# Reshaping a nanobody against a HicA family toxin

The target, a bacterial HicA family toxin from a type II toxin-antitoxin system: MAKCRELLARARVQPASVSFDDVCALAECFGFVLARQRGSHRLYKRSGLRVMMNFQPDHGGMAKTYQVRQLLTAVEQLEGGGGR

The starting nanobody: QVQLQESGGGLVQAGGSLRLSCTTSGLSPNRAKMSWFRQAPGEEREFVGAINWLLDRTDYADSVKGRFTISRDNAKNTFYLQMNSLKTEDTAVYYCAAGDVFARRRPSTYDYWGQGTQVTVSS

Modelled complex:
């Protein structure tokens, strides 16, 4: 739990500094599960939902910034839409 | 093994305050929606409020908004329900529950439940 909160804080403040492994770990904190890995791409899904997260490493083992932002947007939408 | 245990229930006069605690153990990181429900005799369990521990967001039923506050002690694996300005209609068994980080207000979206603690508000 403490690591997940730290990963989230970093992704919110400095998404460009998030490693590829850390964006995958952050997705897992929110219940996404690795569904497929092809080469350098990892596809994450949540059971019963159509939302998908695709992660691909950038230079130096970093996450692509827009993919970090896509994860954060999906988390916000799931929390906001989950009010019912 | 996941365990949830409520404490702090009791008898209190209307207008009074009470603080409930829920101690947790064994929860995985994605079980981060923690909620209070209540049930009066002959009624269904009613949503009281929730905290999303990862996002630090709270949600409250309209009937308790402004009177009840949910908080978490990061160091103790414990979350609280502070109940102020209590009314006789707040009399119920209060349950803490834990569910998926995106669990909703319905009891069926929660996987783990405590045993309940009685709160009785007298006039």
């Amino acid at each position: 739990m403490a690591k997940c909160r730290e990963l989230l804080a970093r992704a919110r403040v400095q998404p460009a500094s998030v490693s590829f492994d850390d964006v995958c770990a952050l997705a897992e904190c929110f219940g996404f599960v690795l569904a497929r890995q092809r080469g350098s791409h990892r596809l994450y899904k949540r059971s019963g939902l159509r939302v998908m997260m695709n992660f691909q490493p950038d230079h130096g083992g970093m996450a692509k910034t827009y993919q970090v932002r896509q994860l954060l947007t999906a988390v916000e939408q799931l929390e906001g839409g989950g009010g019912r | 093994q996941v365990q949830l245990q409520e404490s702090g229930g009791g008898l209190v006069q209307a207008g009074g305050s009470l603080r409930l605690s829920c101690t947790t153990s064994g929860l995985s990181p994605n079980r981060a929606k923690m909620s209070w429900f209540r049930q009066a005799p002959g009624e269904e369990r009613e949503f009281v409020g929730a905290i999303n521990w990862l996002l630090d967001r709270t949600d409250y039923a309209d009937s308790v908004k402004g009177r009840f506050t949910i908080s978490r002690d990061n160091a103790k694996n414990t979350f609280y329900l502070q109940m102020n300005s209590l009314k006789t209609e707040d009399t119920a068994v209060y349950y803490c529950a834990a569910g998926d980080v995106f669990a909703r207000r319905r009891p069926s979206t929660y996987d783990y439940w405590g045993q309940g603690t009685q709160v009785t508000v007298s006039s």

The site was largely helical. Target Phe30, Val75 and Leu78 offered a nonpolar patch, bordered by Arg5, Arg12, Arg46, Glu76 and Glu79. The binder's CDR2 and CDR3 made most of the contacts, while CDR1 lay near target Met1, Cys29 and Gly31.

All structures and outcomes here were computed, and none was measured at the bench. Changes always refer to the binder, and numbering is sequential along each chain, with no antibody scheme applied.

## 1. R31I

Arg31 in CDR1 only grazed target Met1. The R31I variant was predicted to be a worse binder than the starting design. Ile31 still grazed Met1, while binder Leu54 traded target Met1 for Leu8 and binder Arg57 gained a salt bridge to target Glu79. These shifts did not clearly explain the loss.

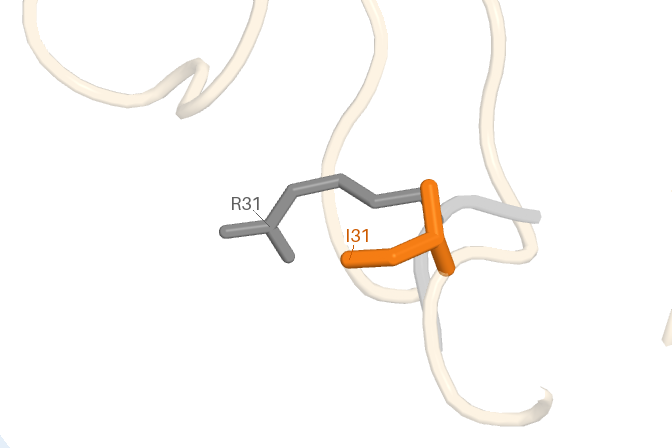
R31I, with the old side chain gray and the new one orange; target residues, blue in these close-ups, are too distant to appear. Here and below, any dashes link polar atoms that lie close in one sampled model; only those that persist from model to model count as bonds in the text.

## 2. L54I + V101M

Leu54 in CDR2 rested against target Met1, Cys29 and Phe30, and Val101 in CDR3 against Phe30. After L54I + V101M, the modelled affinity fell below that of the working design. Both new residues reached Phe30, but Ile54 missed Cys29, and binder Leu55 and Phe102 lost Phe30. Either change may have disturbed the packing around that ring.

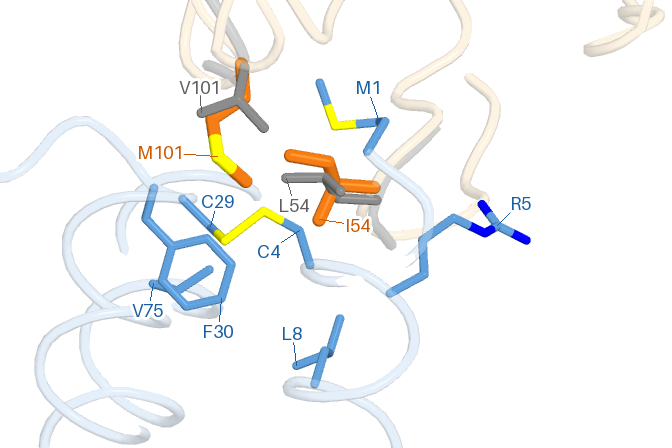
L54I + V101M, with target residues including Met1, Cys29 and Phe30.

## 3. N30L + L55I

Asn30 in CDR1 touched target Gly31, and Leu55 in CDR2 lay across target Phe30, Val75 and Glu79. The pair compromised predicted affinity. Leu30 made only glancing contacts, and Ile55 no longer reached Val75. Isoleucine's branching nearer the backbone may have fitted poorly, though neither change was tested alone.

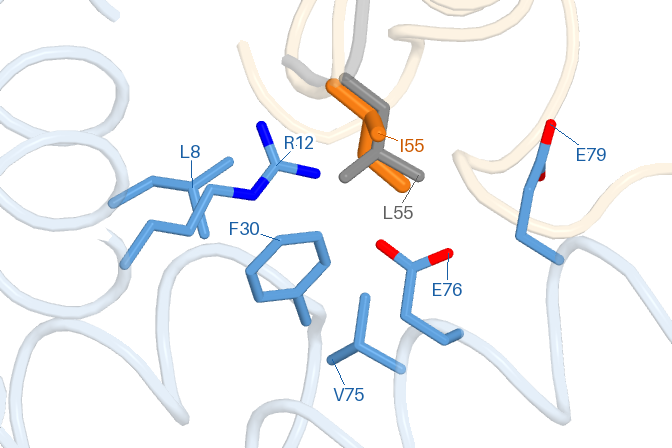
L55I, with target residues including Phe30, Val75 and Glu79.

## 4. S28N + N30D

In CDR1, Ser28 brushed target Met1 and Asn30 met target Gly31. This candidate was predicted to bind about as well as the working design, which was retained. Neither new residue held a steady contact. Binder Trp53 and Leu54 also lost target Met1, and Asp56 its salt bridge to target Arg5, suggesting that this edge was dispensable.

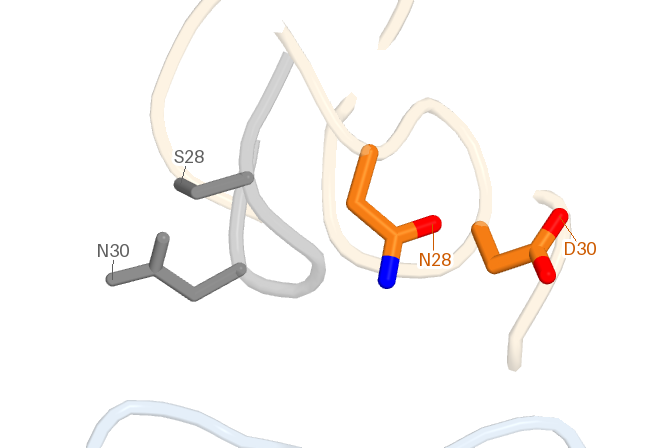
S28N + N30D, with the old binder laid onto the new pose and no target residue near enough to draw.

## 5. P29I

Pro29 in CDR1 lightly touched target Met1, Cys4 and Cys29. After P29I, the binder showed a computed loss in affinity. Ile29 made no steady contact, and the CDR2 contacts with target Met1 and Arg5 disappeared. Candidate 4 had shed those without penalty, so the loss of proline's backbone restraint seemed a likelier cause.

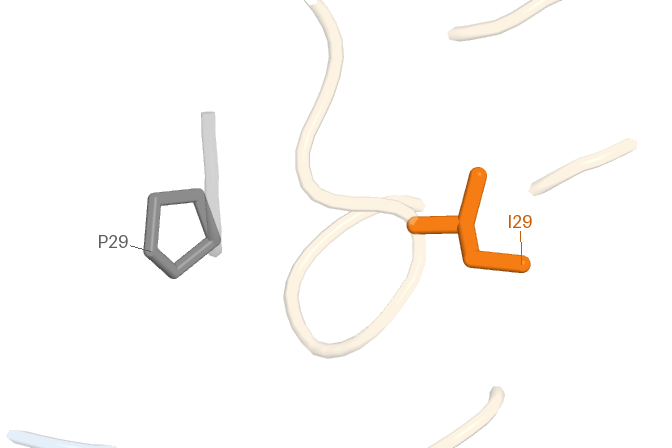
P29I, with the old binder laid onto the new pose and no target residue in range.

## 6. S28N

Ser28, with its faint contact to target Met1, was now changed alone. S28N spared predicted affinity without improving it, and was not kept. Asn28 packed against Met1, while the same CDR2 contacts lapsed as in candidate 4. The comparison suggested that N30D had made little difference there.

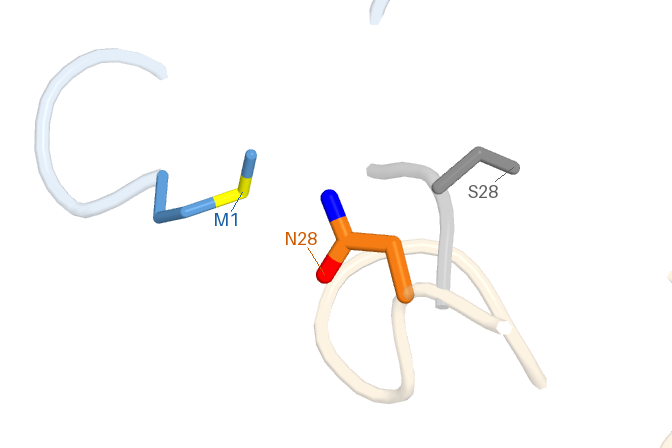
S28N beside target Met1.

## 7. L54W + D56W

Leu54 packed against target Met1, Cys29 and Phe30, and nearby Asp56 paired with target Arg5. The variant was predicted to be a far worse binder than the working design, and no reliable pose emerged. Since that salt bridge had appeared expendable, crowding by one or both tryptophans was the more plausible explanation.

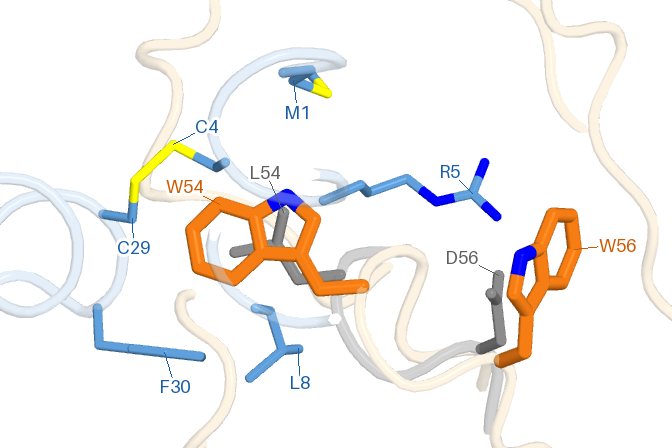
L54W + D56W, with target residues including Arg5, Cys29 and Phe30.

## 8. N52D + F102Q

Asn52 in CDR2 hydrogen-bonded to target Glu79, while Phe102 in CDR3 lay among target Phe30, Arg46, Val75, Leu78 and Glu79. After these changes, expected affinity dropped sharply, and the complex could not be modelled with confidence. Aspartate would face a like charge, and glutamine would remove a large nonpolar surface. Either could have been responsible.

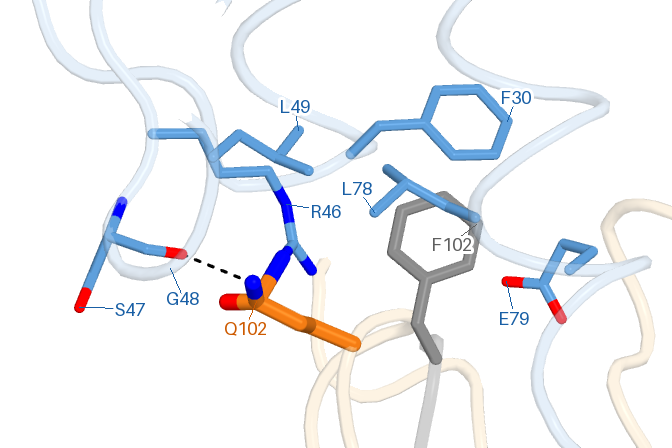
F102Q, with target residues including Phe30, Arg46, Leu78 and Glu79.

## 9. A32P

Ala32 in CDR1 made slight contact with target Met1. A32P compromised modelled affinity. Pro32 grazed target Cys29 and neighboring CDR1 residues gained packing, but binder Asn52 lost its hydrogen bond to target Glu79 and Leu55 lost target Phe30. Proline may have reshaped CDR1 at the expense of the more central CDR2 contacts.

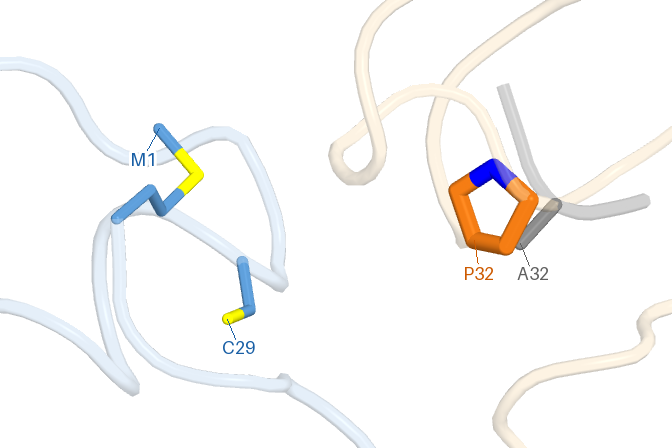
A32P near target Met1 and Cys29.

## 10. D56E

Asp56 formed a salt bridge with target Arg5. The D56E variant was predicted to be about as good a binder as the working design. Glu56 kept the bridge and added packing against Arg5, so this edge apparently accepted either length of acid. The starting sequence remained the working design.

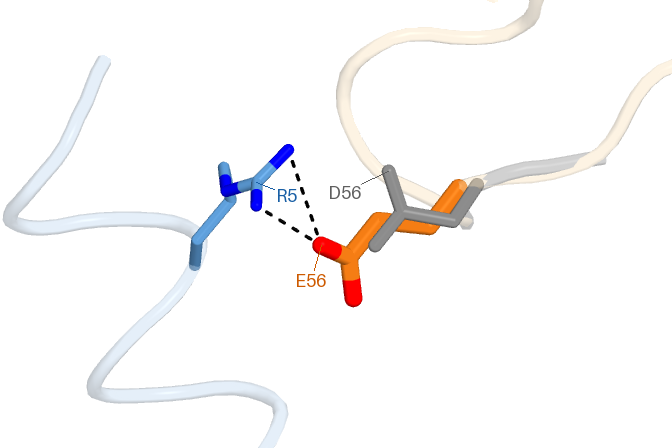
D56E beside target Arg5.

## 11. M34L + S108G

Neither Met34 in CDR1 nor Ser108 in CDR3 touched the target steadily. After M34L + S108G, the binder showed a large predicted loss in affinity and had no dependable pose. Direct contacts could not explain this. Position 34 usually points into a nanobody's core, and glycine loosens a backbone, so either change might have undermined loop support.

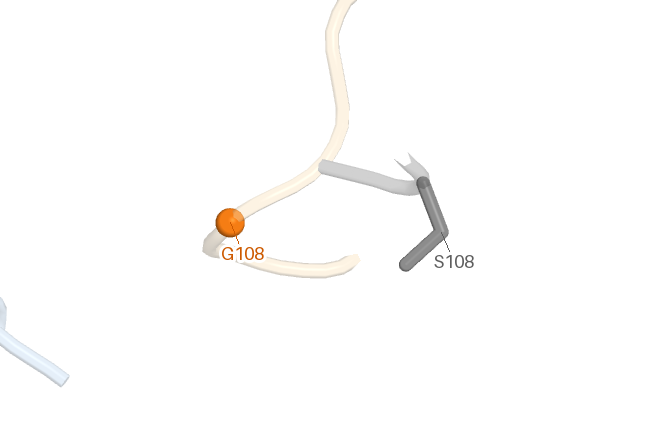
S108G, with the variant laid onto the earlier pose and no target residue close enough to show.

## 12. R104K

Arg104 in CDR3 lay against target Gly82 and Arg84 and hydrogen-bonded to the Arg84 backbone. R104K boosted predicted affinity and entered the working design. Lys104 kept that packing but hydrogen-bonded instead to the backbone of target Leu78 and Glu79. Carbonyls at the end of a helix suit a positive charge, and they probably offered a firmer hold than the glycine-rich tail.

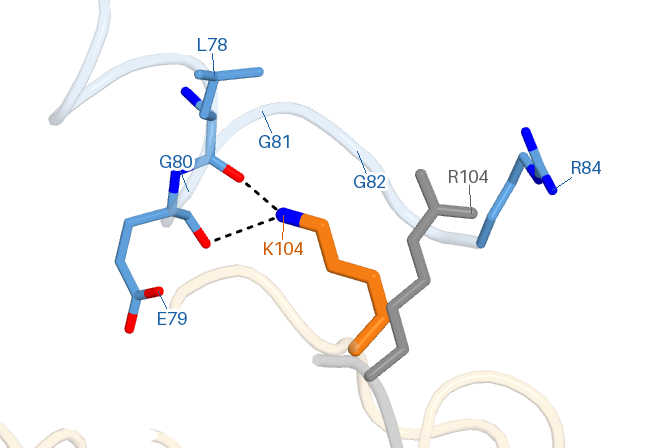
R104K, with target residues including Leu78, Glu79, Gly82 and Arg84.

## 13. N30S + T109E

In the updated working design, neither Asn30 nor CDR3's Thr109 had a steady target contact. The variant was predicted to be a better binder, and both changes were carried forward. The Ser30 backbone hydrogen-bonded to that of target Cys29, while Glu109 made no steady contact. Binder Pro29 gained target Cys4 and Cys29, and Ala32 gained Met1, though Leu54 lost Cys4 and Arg5. The smaller serine may have let CDR1 settle closer, but its contribution was not isolated.

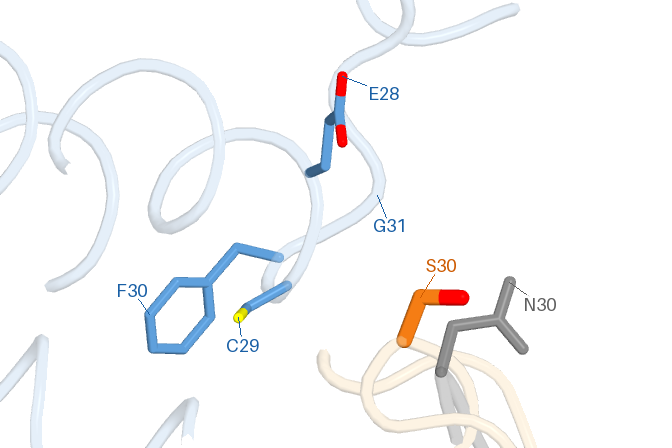
N30S beside target Glu28, Cys29, Phe30 and Gly31.

## 14. L54N

Leu54 now rested on target Cys29 and Phe30. After L54N, computed affinity fell far below that of the working design, with no trustworthy pose. Asparagine is close to leucine in size but polar, which suggested that this spot needed a hydrophobic side chain.

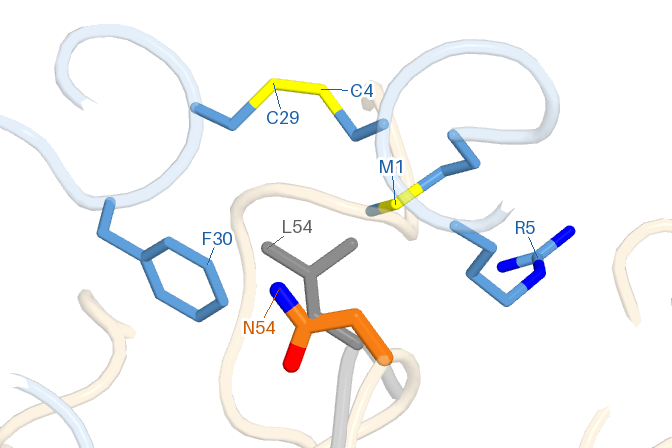
L54N, with the variant laid onto the earlier pose near target Cys29 and Phe30.

## 15. L54I

The same leucine, against target Cys29 and Phe30, was changed to isoleucine. L54I left predicted affinity about level and was not adopted. Ile54 kept both contacts and added target Cys4, although binder Ser30 lost its backbone hydrogen bond. A similar aliphatic residue apparently sufficed. This cast suspicion on V101M in candidate 2, though the background had since changed.

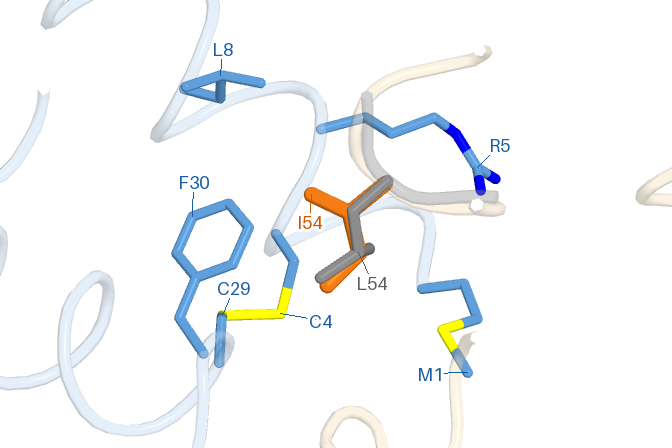
L54I, with target residues including Cys4, Cys29 and Phe30.

## 16. L55N + D100V

Leu55 covered target Phe30, Val75 and Glu79, and Asp100 in CDR3 formed a salt bridge with target Arg46. This candidate was predicted to bind far worse than the working design and could not be placed confidently. It put a polar group on the nonpolar patch and removed a charge partner, and those likely costs could not be separated.

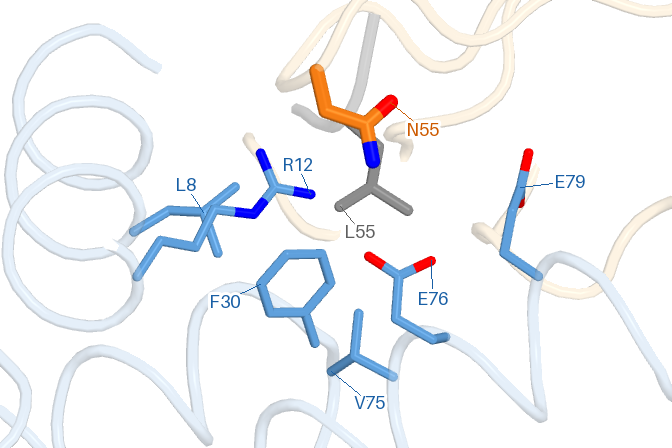
L55N, with the variant laid onto the earlier pose near target Phe30, Val75 and Glu79.

## 17. R57V + D100E

Arg57 in CDR2 paired with target Glu76 while sitting near the like charge of target Arg12, and Asp100 paired with target Arg46. After R57V + D100E, expected affinity declined. Glu100 preserved its bridge, but Val57 only packed against target Glu79, and binder Ser30 lost its backbone hydrogen bond. Losing the Glu76 bridge may have outweighed any relief of repulsion, though the longer acid could also have contributed.

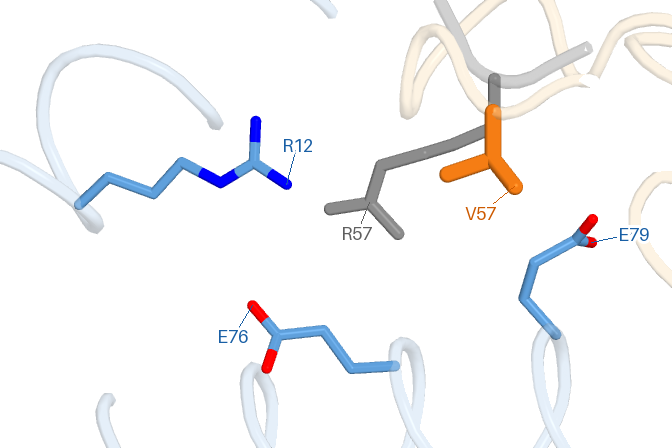
R57V near target Arg12, Glu76 and Glu79.

## 18. V101Y

Val101 packed against target Phe30. V101Y severely compromised predicted affinity. Tyr101 reached further, adding target Val75 and Glu79, but binder Pro29 and Ser30 lost their contacts with target Cys29, and Ala32 lost target Met1. The larger ring may have wedged into an already filled patch and displaced CDR1.

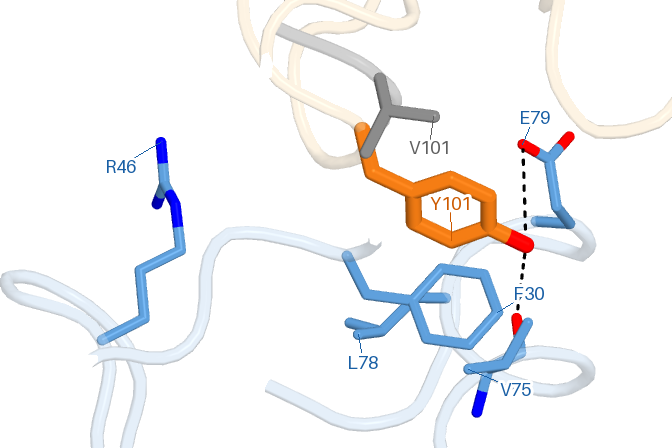
V101Y, with target residues including Phe30, Val75 and Glu79.

## The final design

The best design was candidate 13, carrying N30S + R104K + T109E. Its modelled interface was confident, and it was predicted to bind better than the starting nanobody.

Final sequence: QVQLQESGGGLVQAGGSLRLSCTTSGLSPSRAKMSWFRQAPGEEREFVGAINWLLDRTDYADSVKGRFTISRDNAKNTFYLQMNSLKTEDTAVYYCAAGDVFAKRRPSEYDYWGQGTQVTVSS

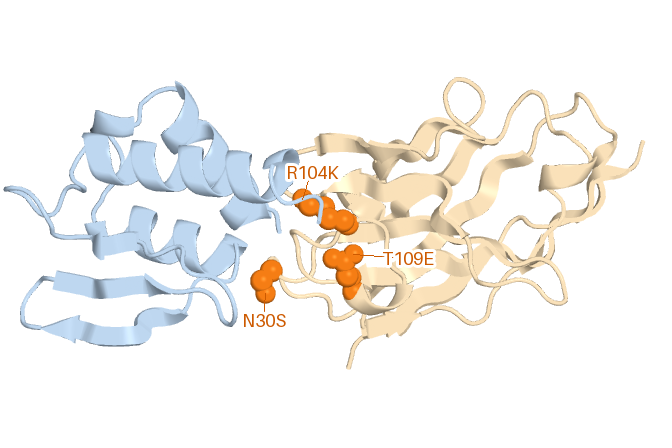
The final complex, with the target pale blue, the binder pale orange and the changed side chains as orange spheres.

## What this target wants

The predictions favored a closely fitted hydrophobic cluster around target Phe30: leucine or isoleucine at binder position 54, leucine at 55, a compact valine at 101 and phenylalanine at 102. Around it, the best design paired binder Lys33 and Asn52 with target Glu79, Arg57 with target Glu76, and Asp100 with target Arg46. The evidence for positions 52, 55, 57, 100 and 102 came only from combined changes, and Lys33 was never varied.

The clearest single preference among the gains was lysine at 104, reaching the target backbone at Leu78 and Glu79. In CDR1, the predictions favored keeping Pro29, Arg31 and Ala32, with serine at 30 as tested alongside Glu109. Positions 28 and 56 tolerated modest polar changes.

The models argued against bulky or polar replacements in the aliphatic part of the cluster, and against assuming that residues away from the target were free to change. Extra contacts were no guide in themselves when they came at the cost of the existing fit.